Side-chain changes in a nanobody against a Lachnospiraceae bacteriocin

The target is a bacteriocin from Lachnospiraceae bacterium, or possibly one domain of it: MSEEKKVLNNEELASANGGYGEGSGFYMTVGNCNGSYLALRPQPLWDQYNEIARLYPGYQVFTYGAMQNGTGLNGTPCTYRYVNFNGIWGWANASFLY

The starting nanobody, numbered sequentially along its chain: QVQLVESGGGLVQAGASLRLSCAASGSSLSLSTFSMGWYRQAPGKQRELVAAISSIRDDTNYADSVKGRFTISRDRAKNMVYLQMNSLKPEDTAVYYCNFNIEGGDHTSQSWGQGTQVTVSS

Computed backbone of the complex, before any changes:
Amino acid sequence: MSEEKKVLNNEELASANGGYGEGSGFYMTVGNCNGSYLALRPQPLWDQYNEIARLYPGYQVFTYGAMQNGTGLNGTPCTYRYVNFNGIWGWANASFLY
Amino acid sequence: QVQLVESGGGLVQAGASLRLSCAASGSSLSLSTFSMGWYRQAPGKQRELVAAISSIRDDTNYADSVKGRFTISRDRAKNMVYLQMNSLKPEDTAVYYCNFNIEGGDHTSQSWGQGTQVTVSS
Repeated sequence: MSEEKKVLNNEELASANGGYGEGSGFYMTVGNCNGSYLALRPQPLWDQYNEIARLYPGYQVFTYGAMQNGTGLNGTPCTYRYVNFNGIWGWANASFLY
Repeated sequence: QVQLVESGGGLVQAGASLRLSCAASGSSLSLSTFSMGWYRQAPGKQRELVAAISSIRDDTNYADSVKGRFTISRDRAKNMVYLQMNSLKPEDTAVYYCNFNIEGGDHTSQSWGQGTQVTVSS
């Protein structure tokens, strides 16, 4: 049995959230970011040094539906969605995806 | 250019309550669309975050020193953000500021208003 700290691949993440376990997924659009961008992060955690991509309004991202609760800006609770942009997988604040 | 205007401060006795208000001035800026924070600065000290509310879900976070006593909220219809301060203590004495934050990257507001003075006597 895997340890509970195992990093899940995209298919395992989709299956764990009960969404789309067959490799199907859907696109979402990055919404208004108040003149800024939506950061893609390696963990569901806001950190000014953990950004791995910048997602500008109107960008399309792909997801199998996985979401995870984490910590946002100023320490507020934040729900993240696991998405792909240009081959890069990461966590983005789900409040800015539509 | 957006200006944020704080109000509601005053001189009160320990144990009293105050409600601070934050309004946008000079534009039709919607405060309900930003992550908002209340900050305070006492003489000779650094400005510190007191309470925060997230941009869409209104999730909150508080400094340990004010948890259970202060409540941040917003009224989207009035385009206002509030800080309800109960059970005030002398150590809460400071100038209080509101400001907004942008959730992407390193972007934060650089603009500070005049603030509103809160003085709590023992």

All structures and effects on binding described here are computed predictions, not measurements.

1. D59I/N101F/S109G ranks far worse than the template, meaning the best design so far, here the starting nanobody. In the template, D59 of CDR2 rests against target P77, while N101 of CDR3 touches target L73 and hydrogen-bonds to N74. Binder S109 has no steady partner. The variant has no reliable predicted pose, so its contacts cannot show which change is responsible.

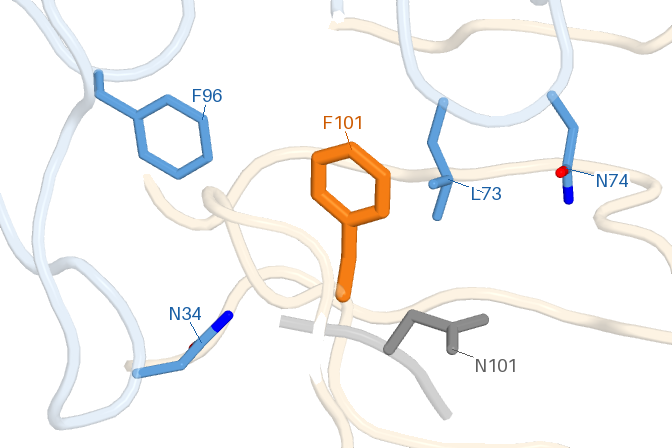
N101F near target L73, N74 and F96, with the old side chain gray, the new one orange and target residues blue. Only one of the repeated predictions is pictured each time, with dashes for its possible hydrogen bonds; a bond that most other predictions lack is treated as absent in the text.

2. T33Q/G104V/H107D underperforms badly in silico. Binder T33, in CDR1, hydrogen-bonds through its backbone to target N34, G104 grazes target S36, Y37 and E51, and binder H107 makes no lasting contact. The new sequence cannot be placed with confidence. A branched valine may not fit where glycine does, but that change is not isolated.

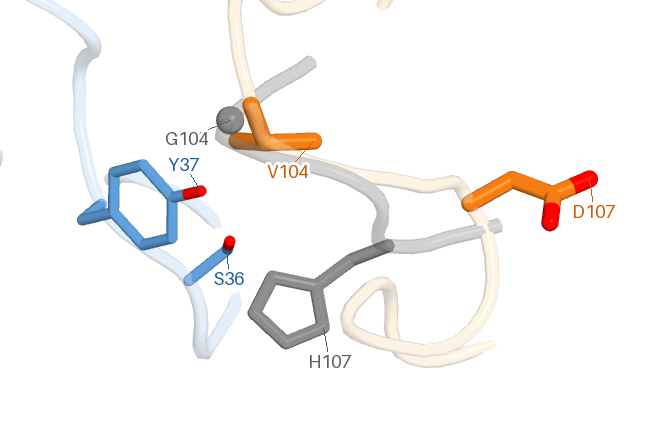
G104V and H107D with target S36 and Y37.

3. N61P is predicted to destabilize the complex severely. Binder N61, in CDR2, hydrogen-bonds to the backbone of target N74 and lies against G75 and T76. With proline, no dependable pose remains. Proline lacks the side-chain amide and restricts the backbone, and either could explain the loss.

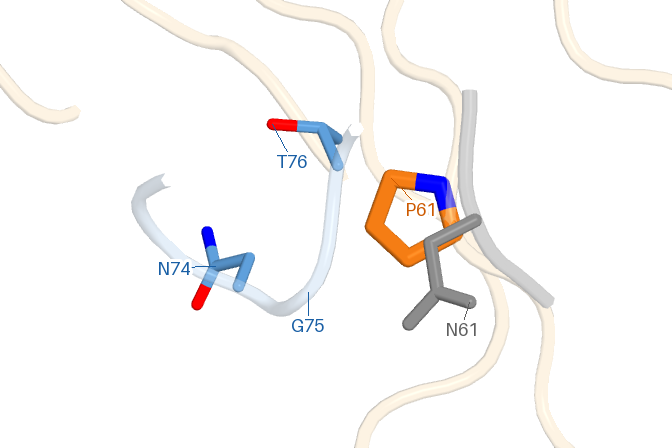
N61P laid onto the template's pose, beside target N74, G75 and T76.

4. A52L/I102T/G104Q ranks far below the template. Binder A52 sits against target N74 and binder I102 against target S36, with G104 skimming the surface nearby. The variant's placement is uncertain. Enlarging two very small residues may cause crowding, although the more polar threonine could also contribute.

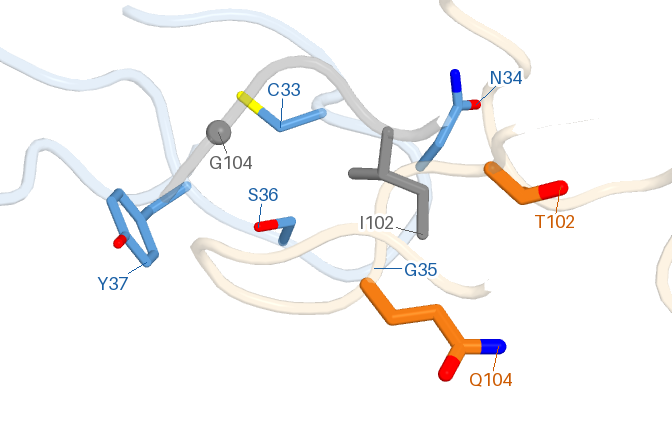
G104Q and I102T overlaid on the template's pose, near target N34, S36 and Y37.

5. With F34H/S35T/N61L, the ranking is much worse. In the template's CDR1, F34 leans on target N34, and S35 brushes target L73 and N74. No clear binding mode emerges after the changes. Leucine cannot reproduce the side-chain hydrogen bonding of binder N61, a plausible cost that cannot be separated from the CDR1 changes.

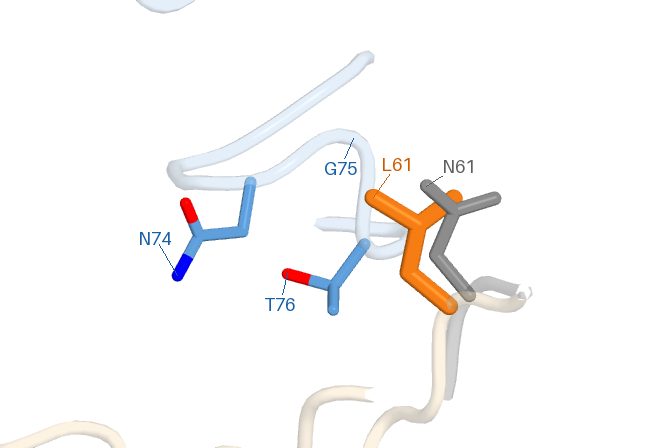
N61L on the template's pose, with target N74, G75 and T76.

6. T33E/R57G/N61H also underperforms heavily in silico. The three original residues hydrogen-bond to target N34, T79 and N74, respectively. Disturbing several polar contacts together may be why the variant finds no convincing pose.

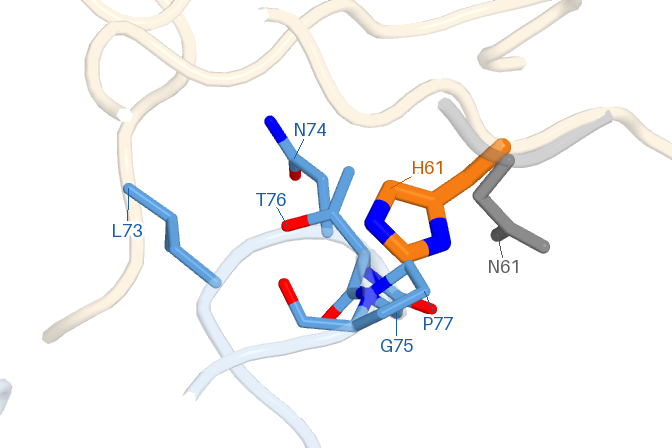
N61H superposed on the template's pose, along target L73 to P77.

7. D106F outperforms the template in silico. Binder D106, in CDR3, holds a negative charge close to target E51. F106 instead lies against target Y37 and hydrogen-bonds to it through the backbone. Binder G104 and G105 gain main-chain bonds with target A39 and Y37, while the contact of binder S54 with target T76 and the bond from binder N101 to target N74 drop away. The gain probably reflects relief of repulsion, new aromatic packing or both. This design becomes the template.

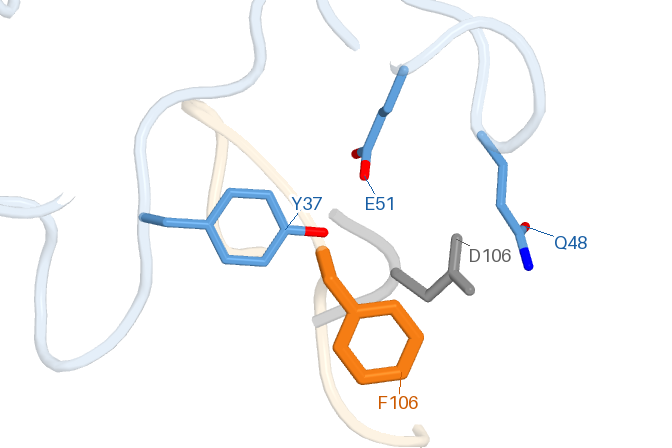
D106F with target Y37, Q48 and E51.

8. S30G/N101V/H107P ranks far worse than the new template. Of these binder residues, only N101 has a steady contact, with target L73. The variant yields no trustworthy pose, and the old contacts do not explain so large a drop.

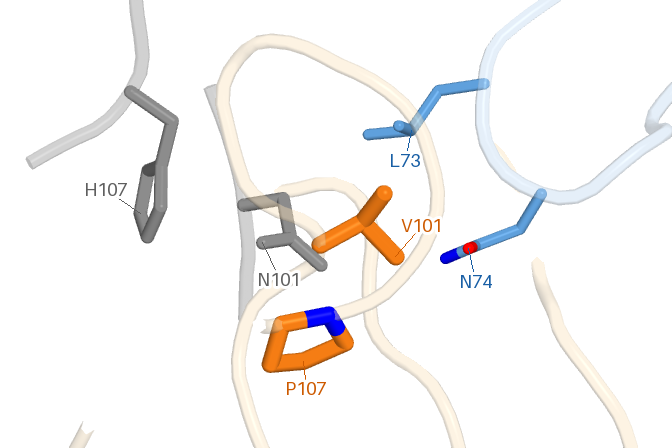
N101V and H107P laid onto the template's pose, with target L73 and N74.

9. S54D/R57D/D59Y is predicted to destabilize the complex greatly. In the template's CDR2, S54 grazes target T76, R57 hydrogen-bonds to target T79, and D59 meets target P77. The new contacts cannot be assigned reliably. Rearranged charges or the bulk of tyrosine may suit this uncharged stretch poorly.

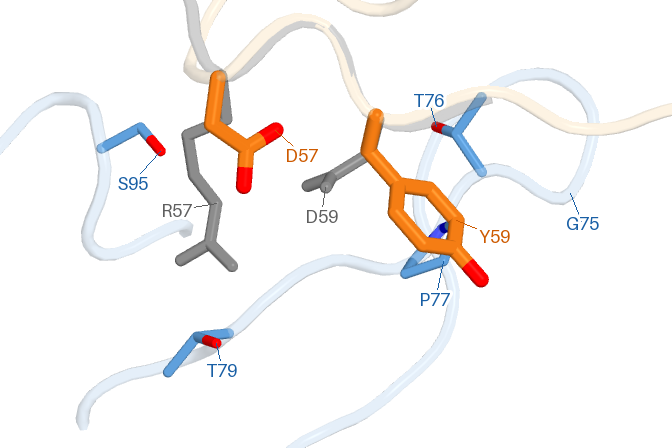
R57D and D59Y on the template's pose, near target T76, P77 and T79.

10. T33S/G105R/F106L underperforms by a wide margin in silico. Binder T33 hydrogen-bonds to target N34, while binder G105 and F106 both engage target Y37. The variant has no well-defined pose. Losing the flexible glycine and the aromatic ring together may spoil the fit around Y37.

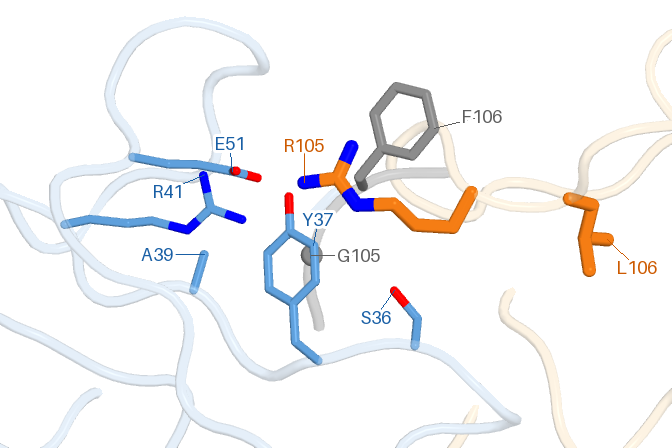
G105R and F106L overlaid on the template's pose, near target Y37, R41 and E51.

11. I56P/N101Y/F106D ranks much worse. Binder I56 covers target S95 and F96, whereas P56 hardly reaches S95. Binder Y101 contacts target N74 as well as L73. The restored D106 forms a salt bridge with target R41, but gives up Y37 and again sits near E51. Elsewhere, binder T33 loses a hydrogen bond to target N34, and binder Y39 gains one to target N74. The lost packing and renewed repulsion seem to outweigh the new contacts.

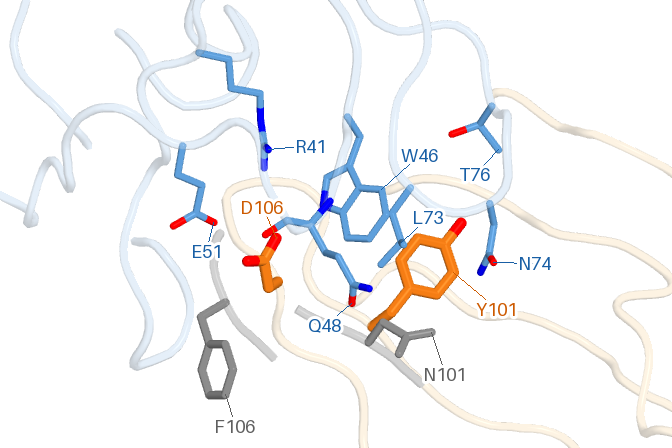
F106D and N101Y with target R41, E51, L73 and N74.

12. F34G/R57S/N101V is predicted to stabilize the complex. Binder G34 only brushes target N34 and L73, and S57 gives up the bond to target T79, but V101 reaches target W46 as well as L73. The pose shifts: binder T33 now meets target F96, and binder S35 engages target L73 and N74. Binder L49, I102 and G104 lose their respective contacts with target N74, S36 and A39. Smaller side chains may let the nanobody settle differently, with valine suiting a hydrophobic patch, though no single change can be credited. All three are carried forward.

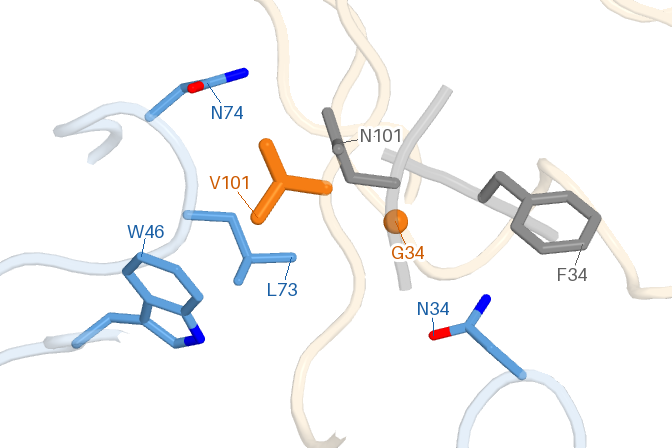
N101V and F34G with target N34, W46, L73 and N74.

13. T33Y/G34N/N99S falls far below this template in the ranking. Binder T33 bonds to target N34 and touches F96, while N99 of CDR3 hydrogen-bonds to target N74. No credible pose is found for the variant. Added bulk in CDR1 may obstruct the shifted fit, and serine may be too short to reach N74.

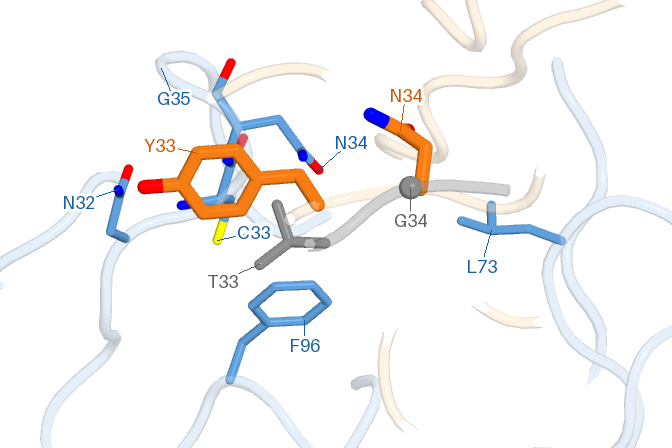
Binder T33Y and G34N on the template's pose, near target N34, L73 and F96.

14. V101Y alone underperforms severely in silico. The valine fits against target W46 and L73, whereas the tyrosine variant cannot be positioned reliably. Space here is probably limited, which agrees with the poor rankings of designs 1 and 11, both aromatic at this position.

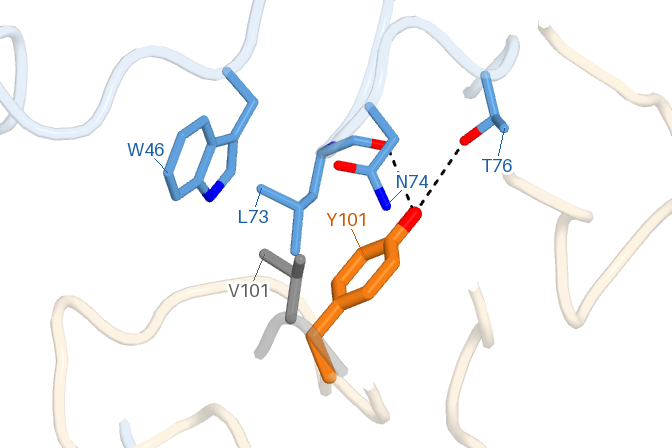
V101Y with target W46, L73, N74 and T76.

15. S30G/H107P/S109G ranks better than the template. Binder S30 and H107 make backbone hydrogen bonds to target N34 and Q48, respectively, and S109 touches target W46. None of their replacements has a steady contact. Target Q48 now bonds to the backbone of binder G105 and lies against F106, while hydrogen bonds from binder F106 and Q110 are lost. These exchanges do not clearly explain the gain, which may come from loop shape. All three changes enter the template. It now contains every change from design 8, so their effect evidently depends on the surrounding sequence.

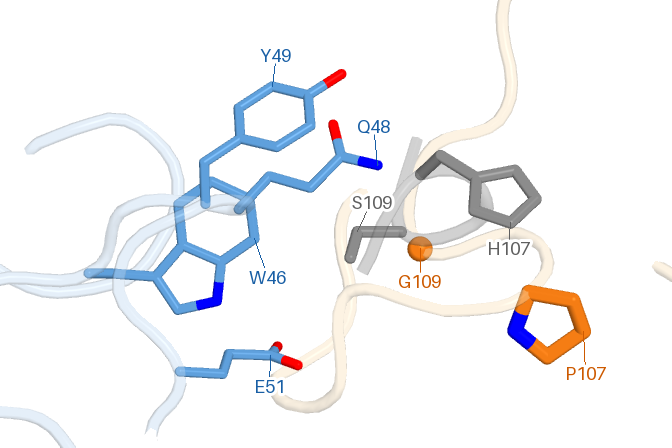
S109G and H107P with target W46, Q48, Y49 and E51.

16. For S54Q/G104Y/G105N, the prediction is a far less stable complex. Binder Q54 keeps the contact with target T76. Y104 presses against target S36 and Y37 but loses glycine's main-chain bond to Y37. Binder N105 still bonds to target Y37, but no longer to Q48 or E51. Binder T33, E103 and F106 also lose contacts. The glycines probably allow a close backbone approach that side-chain packing does not replace.

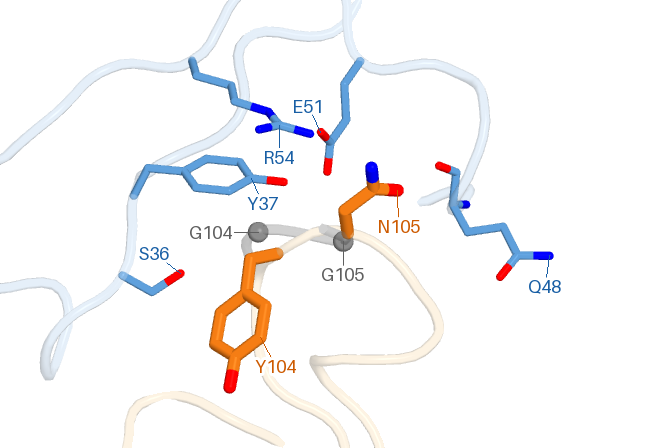
G104Y and G105N with target S36, Y37, Q48 and E51.

17. S35F/E103F/G104I ranks far worse. Binder S35 hydrogen-bonds to target N74. Binder E103 forms a salt bridge with target R41, bonds to the backbone of A39 and lies against L38 and F96. The variant's pose is unresolved. Phenylalanines cannot supply those polar interactions, and isoleucine may disturb the main-chain bond from G104 to target Y37.

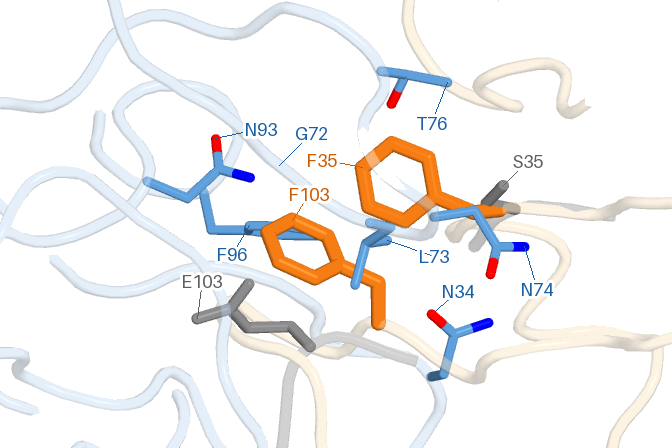
E103F and S35F laid onto the template's pose, near target L73, N74 and F96.

18. I102L/E103I/F106Y strongly underperforms in silico. Binder I102 contacts target N34 and W46, and F106 rests on target Q48, Y49 and E51. The changed design has no secure placement. Two changes are conservative, so losing the E103 carboxylate is the likeliest cause, though it is not tested alone.

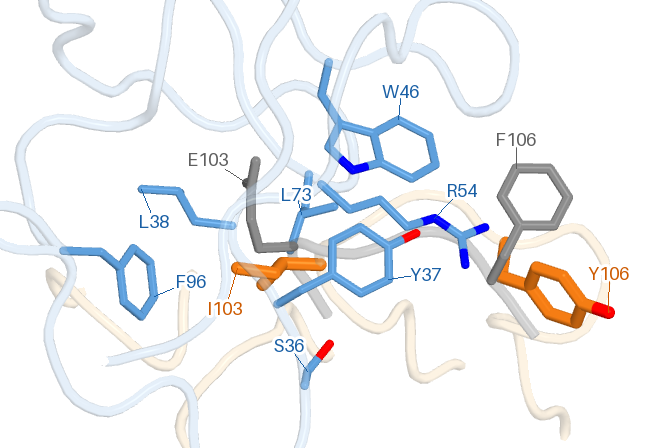
E103I and F106Y with target Y37, L38, W46 and F96.

19. G104Y by itself is predicted to destabilize the complex sharply. Glycine pairs its backbone with that of target Y37, and with tyrosine no reliable pose remains. This isolates one change from design 16 and suggests that the position needs glycine's small size or flexibility, consistent with the designs carrying valine, glutamine or isoleucine there.

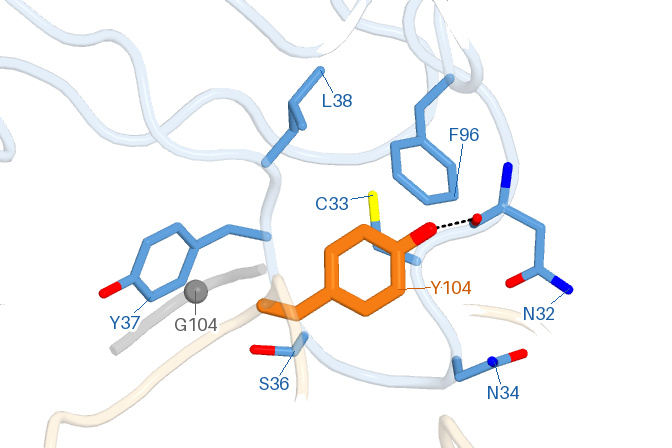
G104Y with target N34, S36, Y37 and L38.

The best design overall is design 15, which ranks far better than the start and has a confidently predicted interface. It carries S30G/F34G/R57S/N101V/D106F/H107P/S109G: QVQLVESGGGLVQAGASLRLSCAASGSSLGLSTGSMGWYRQAPGKQRELVAAISSISDDTNYADSVKGRFTISRDRAKNMVYLQMNSLKPEDTAVYYCNFVIEGGFPTGQSWGQGTQVTVSS

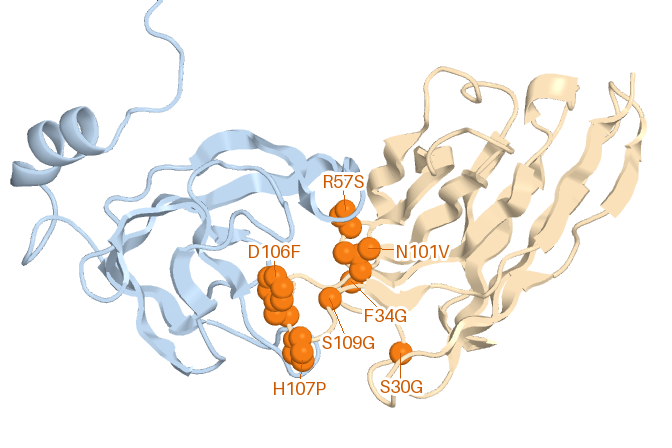
The whole final complex, with the target pale blue, the binder pale orange and side chains that differ from the start as orange spheres.

Against this target, the predictions favor a CDR3 that brings its backbone close to the surface. That means a compact hydrophobic residue at binder position 101 beside target W46, glutamate at 103 facing target R41, and glycines at 104 and 105 along target Y37. Position 106, near target E51, does better with phenylalanine than with aspartate.

The modelled interface also surrounds target N74 with hydrogen-bonding groups from binder S35, Y39, N61 and N99, with the small A52 alongside. Binder T33 links target N34 and F96, and binder I56 gives hydrophobic contact with target S95 and F96. Small residues at binder positions 34 and 57 are favored in combination with V101.

The clearest things to avoid, each supported by a single change, are proline at 61, tyrosine at 101 or 104, and aspartate at 106. Less directly, the combined changes argue against hydrophobic replacements for E103 and added bulk at binder positions 33 to 35 or 105.